# Mutating a nanobody against an Ig-like protein

The target is an Ig-like domain-containing protein from Papilionoidea, possibly a single domain of it. The site spans several strands and adjoining loops, mixing hydrophobic and charged side chains.

Target: MYFKIITLHLLVGALTITAIDLDVTGEWKTDLGWEVICTWETWRNDTLQSVRLYNNGQQFMIYRPEKHGQSRTEIFRTPEKIMNVDCAITTDKGQKGRCILILEPYQPPLYDFTYTCEVSGERPMFRMGKKDFHVRVLVPPSNAELTVITSNDPSSPRVTLNCSSSGLPAPSLQWTVGDNKVQADFARRGWNGTSKLWQSWSSFTYTRSDPTQIVACTPEASSNSEIIRGKKAVLHI

Starting nanobody: QLQLVESGGGLVQAGGSMRLSCAASRNIRNYSMGWHRQAPGKQRELVAKILRTYTYYADSVKGRFTISRDNTKNTVYLQMNSLKVEDTAVYYCAAFVGSELQWYWGQGTQVTVSS

Here is the predicted structure of the unmutated complex.
Amino acid sequence: MYFKIITLHLLVGALTITAIDLDVTGEWKTDLGWEVICTWETWRNDTLQSVRLYNNGQQFMIYRPEKHGQSRTEIFRTPEKIMNVDCAITTDKGQKGRCILILEPYQPPLYDFTYTCEVSGERPMFRMGKKDFHVRVLVPPSNAELTVITSNDPSSPRVTLNCSSSGLPAPSLQWTVGDNKVQADFARRGWNGTSKLWQSWSSFTYTRSDPTQIVACTPEASSNSEIIRGKKAVLHI
Amino acid sequence: QLQLVESGGGLVQAGGSMRLSCAASRNIRNYSMGWHRQAPGKQRELVAKILRTYTYYADSVKGRFTISRDNTKNTVYLQMNSLKVEDTAVYYCAAFVGSELQWYWGQGTQVTVSS
């Protein structure tokens, strides 16, 4: 009765919800990595046919309840490293249950990714449900750390600057002289297993001149089309 | 080469309690650990399992048995309360290691519940 009063757009959403109650949530746990949990409840009289898990649209797991309580899980190799998958039903015919997915905590940080849980009911209605969980892997870039390395030739006006920042995903390091973007000598990144963050570093050689200029290094990270900046390092030379 | 060693089985009267232990040869923090049992003439069945803090119990033991783990000792426990004669079986510790797609089994420990 409640959903019969809802407008057509809301009614369509309500009908989708009532077919299979499906929820996918995730949590980052320090030192343990991502936990992603899919929970389902089918209609009372639908039995469970299968649960499928996808990573960025690629199926990597199927769970089928076997008759009389034994279940069967098949896991396929994926590009992302998966530590473990465990599925359990709480009713004899699989009408309620959950799958728990543990992701490798030491895997290099990935871009944003999507896990999809697809639950297919069997008799009598053969209903199915599908829900996405979007993981945004973002630790904002740390403040830039700038160090100055002078040349071995003390009469040279050339100064080499090193800049570093850490984050998830790996920060990019943008150099400017005044308002003008300049190209780095090089840029590198490495995974730090202790901090569980990417470390980025970059080098830029500047020739001192008169008048002095503002040389800056700005760390940036991008996630889902958003740009997050760390505090830049600035030097007047 | 994960090795699992069960202990704590034995004889107990109906209504009594017993705790089983399963010592693992390496870190089990991210493994699905469980207890299975096999009564004489019957197929092996899942009793309980645990992955991190998430637990599962077969209906026949729900409310009576508790699975737990101590990651510092690489050990999984099964606390069995209100034991019944039908709980008599060989209890096996098992682990599923997802990164290897591999099951590992212990040798089992006998639990006998007398009336």
């Amino acid at each position: 009765m409640y959903f019969k009063i809802i407008t057509l757009h809301l009614l369509v959403g309500a009908l989708t919800i009532t077919a299979i109650d499906l929820d996918v949530t995730g949590e980052w746990k320090t030192d343990l990595g991502w936990e992603v949990i899919c929970t389902w409840e089918t209609w009372r009289n639908d039995t469970l046919q299968s649960v499928r898990l996808y990573n960025n649209g690629q199926q990597f797991m199927i769970y089928r309840p076997e008759k009389h309580g034994q279940s069967r899980t098949e896991i396929f190799r994926t590009p992302e490293k998966i530590m473990n998958v465990d599925c359990a039903i709480t009713t004899d015919k699989g009408q309620k249950g959950r799958c728990i997915l543990i992701l490798e905590p030491y895997q290099p940080p990935l871009y944003d990714f999507t896990y999809t849980c697809e639950v297919s009911g069997e008799r009598p209605m053969f209903r199915m449900g599908k829900k996405d969980f979007h993981v945004r892997v973002l630790v904002p870039p740390s403040n830039a750390e700038l160090t100055v390395i002078t040349s071995n030739d003390p009469s040279s006006p050339r100064v080499t600057l090193n800049c570093s920042s850490s984050g998830l995903p790996a920060p990019s390091l943008q150099w400017t002289v005044g308002d003008n973007k300049v190209q780095a000598d090089f840029a590198r990144r490495g995974w730090n297993g202790t901090s569980k963050l990417w470390q980025s570093w970059s080098s830029f050689t500047y020739t001192r001149s008169d008048p002095t200029q503002i040389v800056a290094c700005t760390p940036e990270a991008s996630s889902n089309s958003e740009i997050i900046r760390g505090k830049k390092a600035v030097l007047h030379i | 080469q994960l090795q699992l060693v069960e202990s704590g089985g034995g004889l107990v009267q109906a209504g009594g309690s017993m705790r089983l232990s399963c010592a693992a040869s390496r870190n089990i923090r991210n493994y699905s650990m469980g207890w299975h049992r096999q009564a004489p003439g019957k197929q092996r069945e899942l009793v309980a399992k645990i992955l991190r803090t998430y637990t599962y119990y077969a209906d026949s033991v729900k409310g009576r048995f508790t699975i737990s783990r101590d990651n510092t000792k690489n050990t999984v426990y099964l606390q069995m309360n209100s034991l019944k004669v039908e709980d008599t079986a060989v209890y096996y510790c098992a682990a599923f290691v997802g990164s290897e797609l591999q099951w590992y089994w212990g040798q089992g420990t006998q639990v006998t519940v007398s009336s």

All structures and binding effects here are computed, not measured. Numbering is sequential along each chain, rather than by an antibody scheme. Each variant is built from and compared with the baseline, the best design so far.

## F96->Y

In the binder's CDR3, F96 rests against target I75 and makes a backbone hydrogen bond to target N84. Should F96->Y be made, recognition is predicted to deteriorate. Tyrosine keeps the packing but loses the bond, perhaps because accommodating its hydroxyl nudges the backbone.

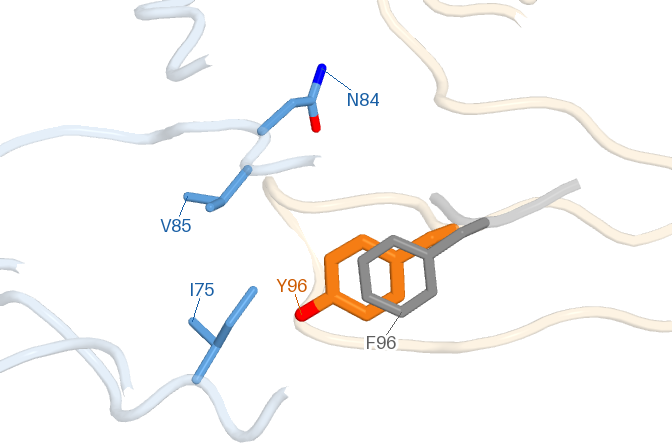
F96->Y beside target I75, N84 and V85, with the old side chain gray, the new one orange and target residues blue. Throughout, dashed lines are the polar contacts of just the one model drawn; the discussion ignores those that don't recur across predictions.

## Y54->E

Glutamate replaces CDR2's Y54, which hydrogen-bonds to target E35 and lies against E35, I37 and I100. The predicted outcome is a steep decline in binding. No reliable pose emerges, so lost packing and repulsion from target E35 are only plausible explanations.

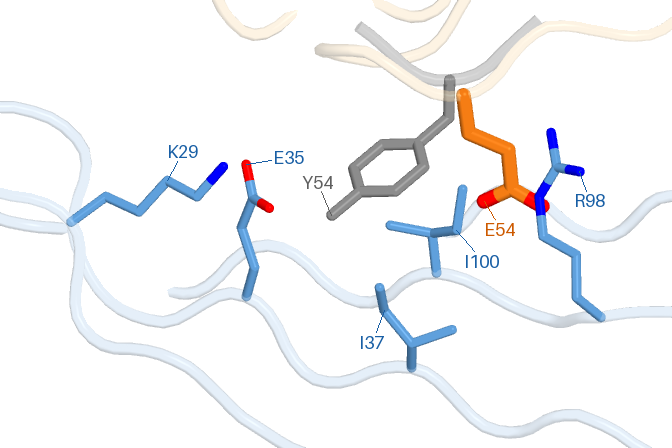
Y54->E, laid onto the earlier design's pose, near target E35, I37 and I100.

## R52->W

Binder R52 forms a salt bridge with target E35 and contacts target L32 and I102. Computed for R52->W: much weaker binding. The pose is again uncertain. Tryptophan cannot replace the charge pairing, and its rigid bulk may fit poorly.

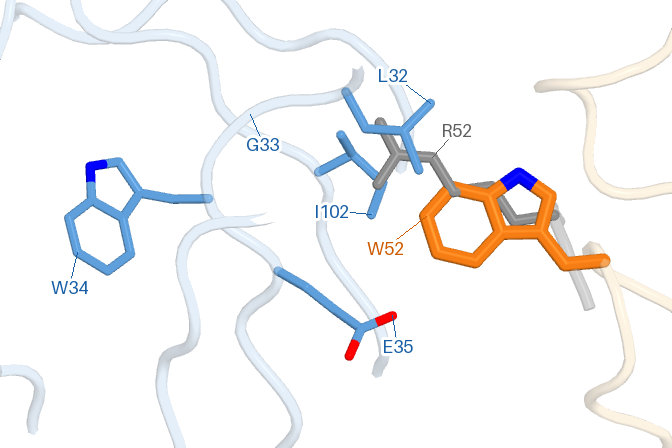
R52->W near target L32, E35 and I102.

## R29->Y

In CDR1, R29 leans on target L32. With R29->Y, recognition is expected to improve, and this becomes the baseline. Tyrosine meets the same leucine, while binder G98 gains a backbone hydrogen bond to target N84. A neutral side chain may suit this hydrophobic neighbor better.

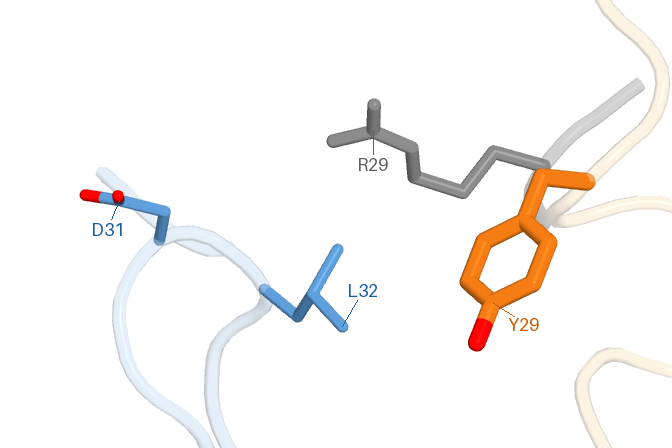
R29->Y beside target D31 and L32.

## G98->F

Phenylalanine replaces CDR3's G98, whose backbone hydrogen-bonds to target T78 and N84. The modelled result is better binding, and the mutation is kept.

The new residue nestles among target F60, I75, T78, P79 and I82 through V85. Filling this largely hydrophobic space probably outweighs the backbone hydrogen bonds lost by binder F96 and S99.

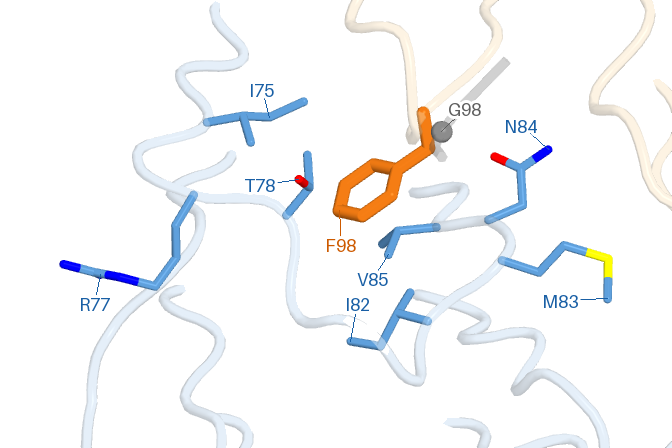
G98->F among target I75, T78, I82 and V85.

## Y54->L

Binder Y54 still touches target E35, I37 and I100. Computed for Y54->L: far weaker binding, so tyrosine stays. The pose shifts, taking leucine to target M83 and costing binder N30 and R52 some contacts. Losing tyrosine's hydrogen bond may remove an anchor in this setting.

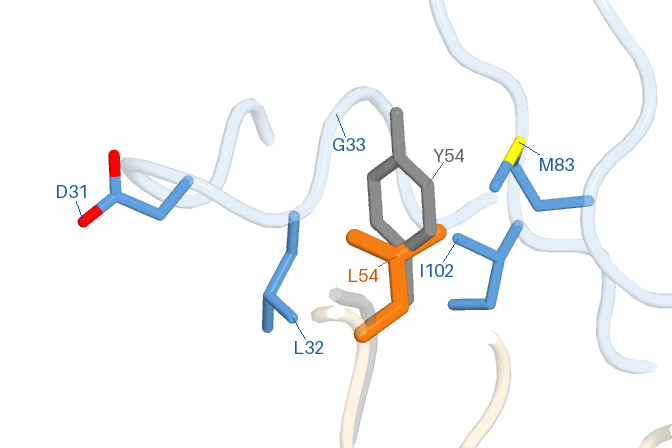
Y54->L, with the old binder laid onto the new pose, near target L32, M83 and I102.

## N30->Y + K49->L + S99->V + L101->T

Binder N30 contacts target M83 and N84, while binder K49 forms a salt bridge with target D86 and a hydrogen bond to the C87 backbone. Binder S99 grazes target M83, and binder L101 meets target I75 and T78. Should all four mutations be made, predicted recognition deteriorates sharply, and none is kept.

Y30 additionally reaches target I102 and P105, but L49 has no stable partner, and V99 and T101 only brush the surface. Binder S32 also loses its hydrogen bond to target D86. Abandoning that aspartate is a likely cost, though the mutations are not separated here.

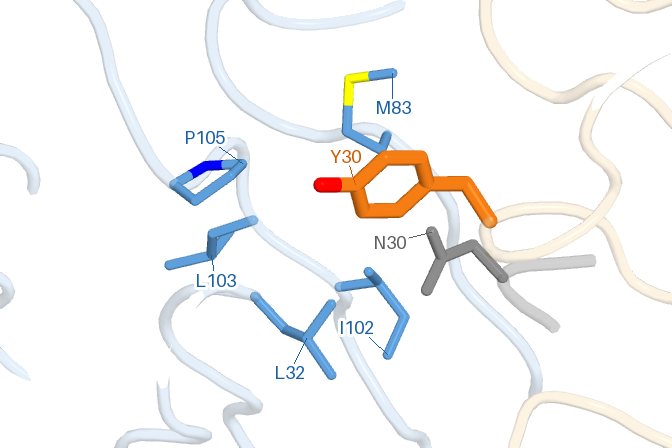
N30->Y near target M83, I102 and P105.

## Y29->I

Isoleucine replaces binder Y29, which sits against target L32. Predicted binding is essentially unchanged, and the baseline stands. Isoleucine only skims the leucine, suggesting that an aromatic ring is not essential here.

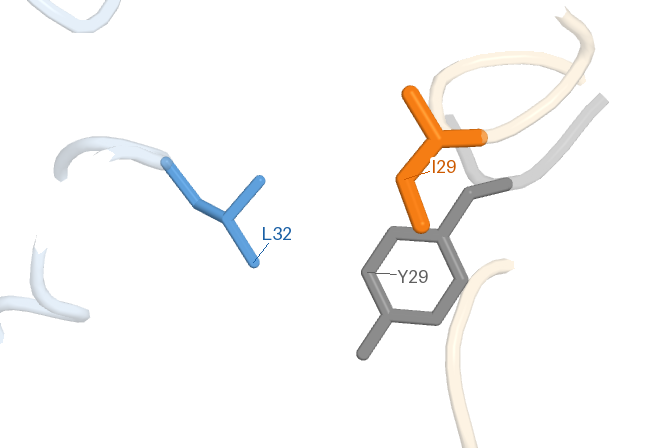
Y29->I beside target L32.

## F98->L

Binder F98 occupies the space lined by target F60, I75, V85 and their neighbors. Computed for F98->L: weaker binding. Leucine retains target I75, P79, I82 and N84 but misses F60, T78, M83 and V85. Size therefore seems to matter alongside hydrophobicity, and phenylalanine stays.

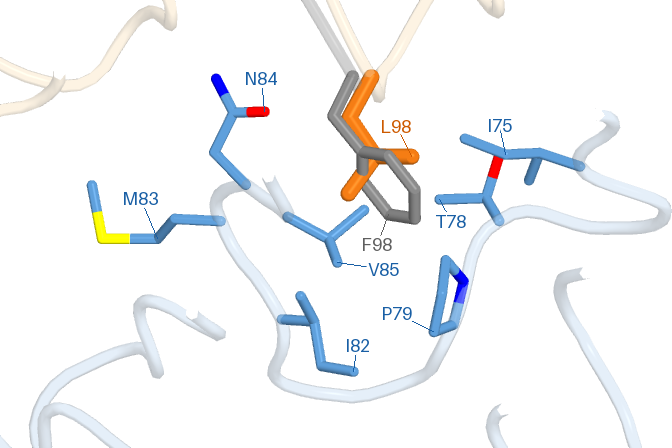
F98->L among target I75, P79, I82 and V85.

## Y54->H

Binder Y54 offers a hydrogen bond to target E35 and packing to target I37 and I100. Should Y54->H be made, recognition is expected to continue about unaltered, leaving the baseline in place. Histidine preserves the E35 bond and I100 contact, so a smaller polar ring apparently suffices.

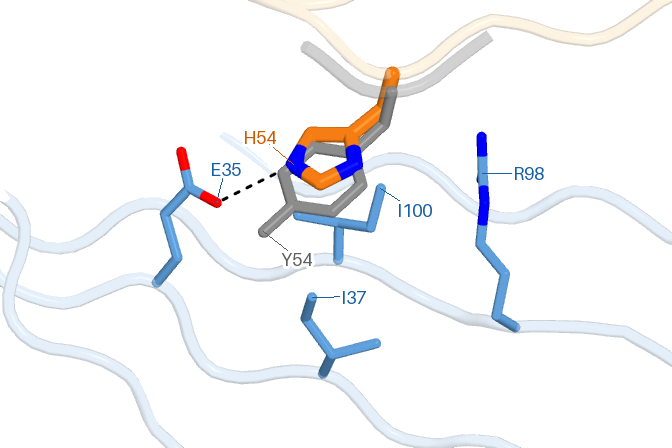
Y54->H near target E35, I37 and I100.

## K49->H

Histidine replaces CDR2's K49, the partner of target D86 and the C87 backbone. The computed outcome is a decline in binding. Histidine hydrogen-bonds to D86, but the salt bridge and backbone bond disappear. Lysine, which is retained, probably supplies both the reach and the charge this spot needs.

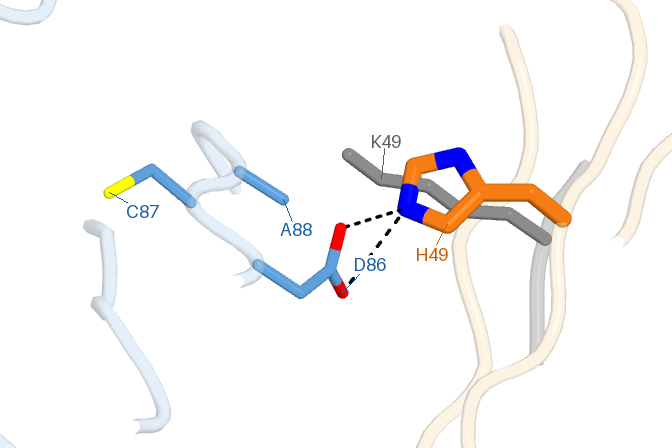
K49->H near target D86, C87 and A88.

## N30->Y

Binder N30 lies against target M83, with a backbone hydrogen bond to target N84. Computed for N30->Y alone: weaker binding, so asparagine stays.

Tyrosine keeps both interactions and adds target I102, while binder Y54 loses its packing against target E35. These contacts do not clearly explain the decline, but they show that touching a new residue need not help.

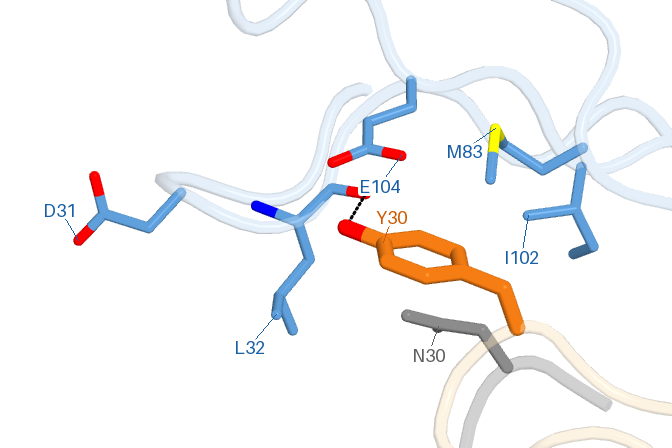
N30->Y near target L32, M83 and I102.

## Y29->I + Y54->L + E100->D + Q102->E

Binder Y29 touches target L32, and binder Y54 touches target E35, I37 and I100. The binder's E100 and Q102 have no lasting target contacts. Should these mutations be combined, recognition is predicted to improve, and all four enter the baseline.

I29 rests on target L32, and L54 now settles against target D86, C87, A88, R98 and I100. Binder D100 and E102 remain unengaged, while framework residues E45 and L46 gain contacts with the target loop carrying E66 and G69.

Alone, Y29->I is about neutral and Y54->L is strongly unfavorable, so a mutation's effect can depend on its companions. The new leucine placement and framework contacts may explain the gain, but no single mutation can claim it.

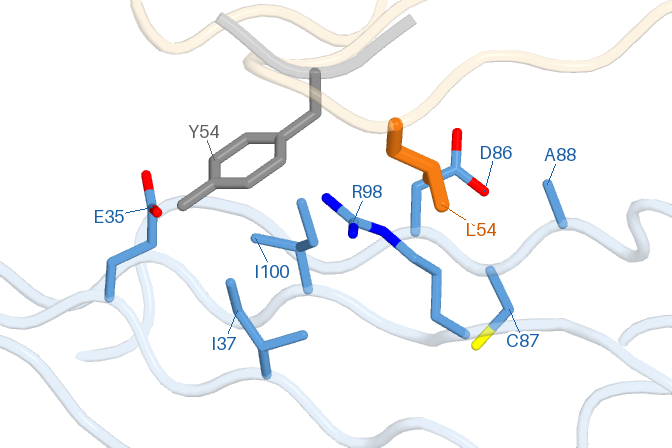
Y54->L near target D86, A88, R98 and I100.

## L54->T

Threonine replaces binder L54, which spans target D86 through A88, R98 and I100. The outcome is a large drop in predicted binding, so leucine stays. Threonine holds only R98 and I100, and the newly gained framework contacts vanish, although binder L51 picks up target I100. The smaller, more polar residue may be unable to support this arrangement.

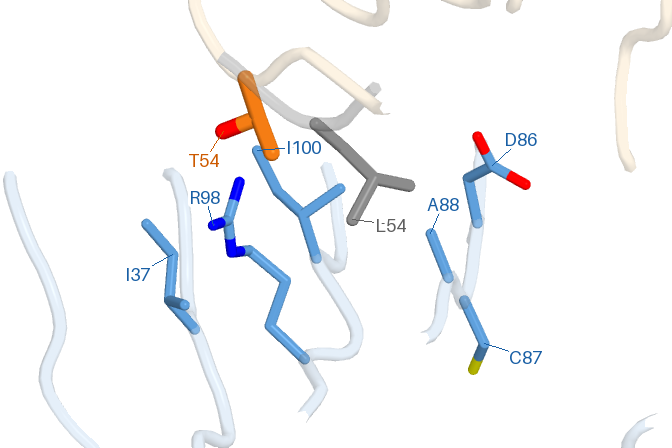
L54->T near target A88, R98 and I100.

## T53->D

Binder T53 hydrogen-bonds to target R98. Computed for T53->D: roughly unaltered binding, and threonine is kept. Aspartate forms a salt bridge with that arginine, but the cost of shedding water from the charges may cancel the benefit.

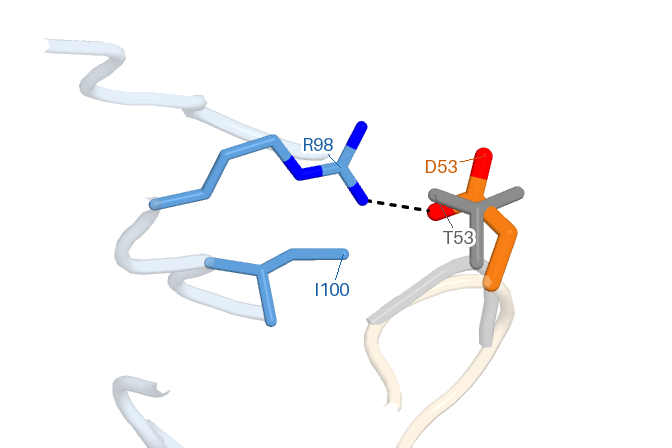
T53->D beside target R98 and I100.

## The resulting design

The best design carries R29->I + Y54->L + G98->F + E100->D + Q102->E. It is predicted to bind far better than the starting nanobody, with a confidently modelled interface.

Final nanobody: QLQLVESGGGLVQAGGSMRLSCAASRNIINYSMGWHRQAPGKQRELVAKILRTLTYYADSVKGRFTISRDNTKNTVYLQMNSLKVEDTAVYYCAAFVFSDLEWYWGQGTQVTVSS

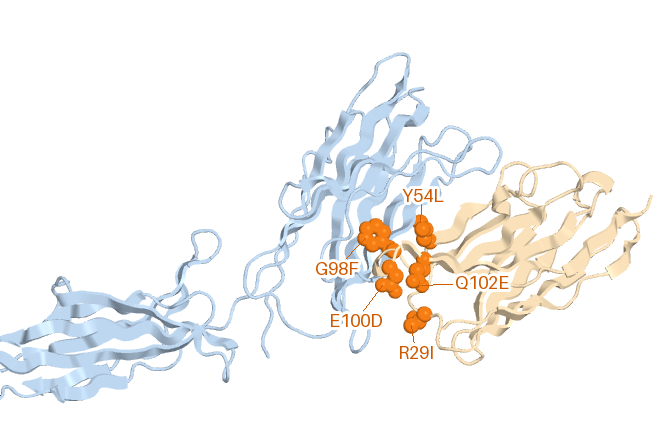
The final complex, with the target pale blue, the binder pale orange and side chains that differ from the start as orange spheres.

## What this target wants

The predictions favor a large aromatic side chain at binder position 98, filling the space around target F60, I75 and V85, with phenylalanine nearby at 96. They also favor long, positive side chains at 49 and 52: in the final model, K49 pairs with target E66 and D86, and R52 with target E35. Binder N30, F96, F98 and S99 add backbone hydrogen bonds along target M83 and N84.

Binder position 29 accepts tyrosine or isoleucine, and 53 accepts threonine or aspartate. Position 54 depends on context: tyrosine or histidine suits the bond to target E35, whereas leucine is favored only alongside its companion mutations.

The predictions argue against glutamate or threonine at 54, tyrosine at 30 or 96, shrinking F98, and giving up the salt bridges of K49 or R52.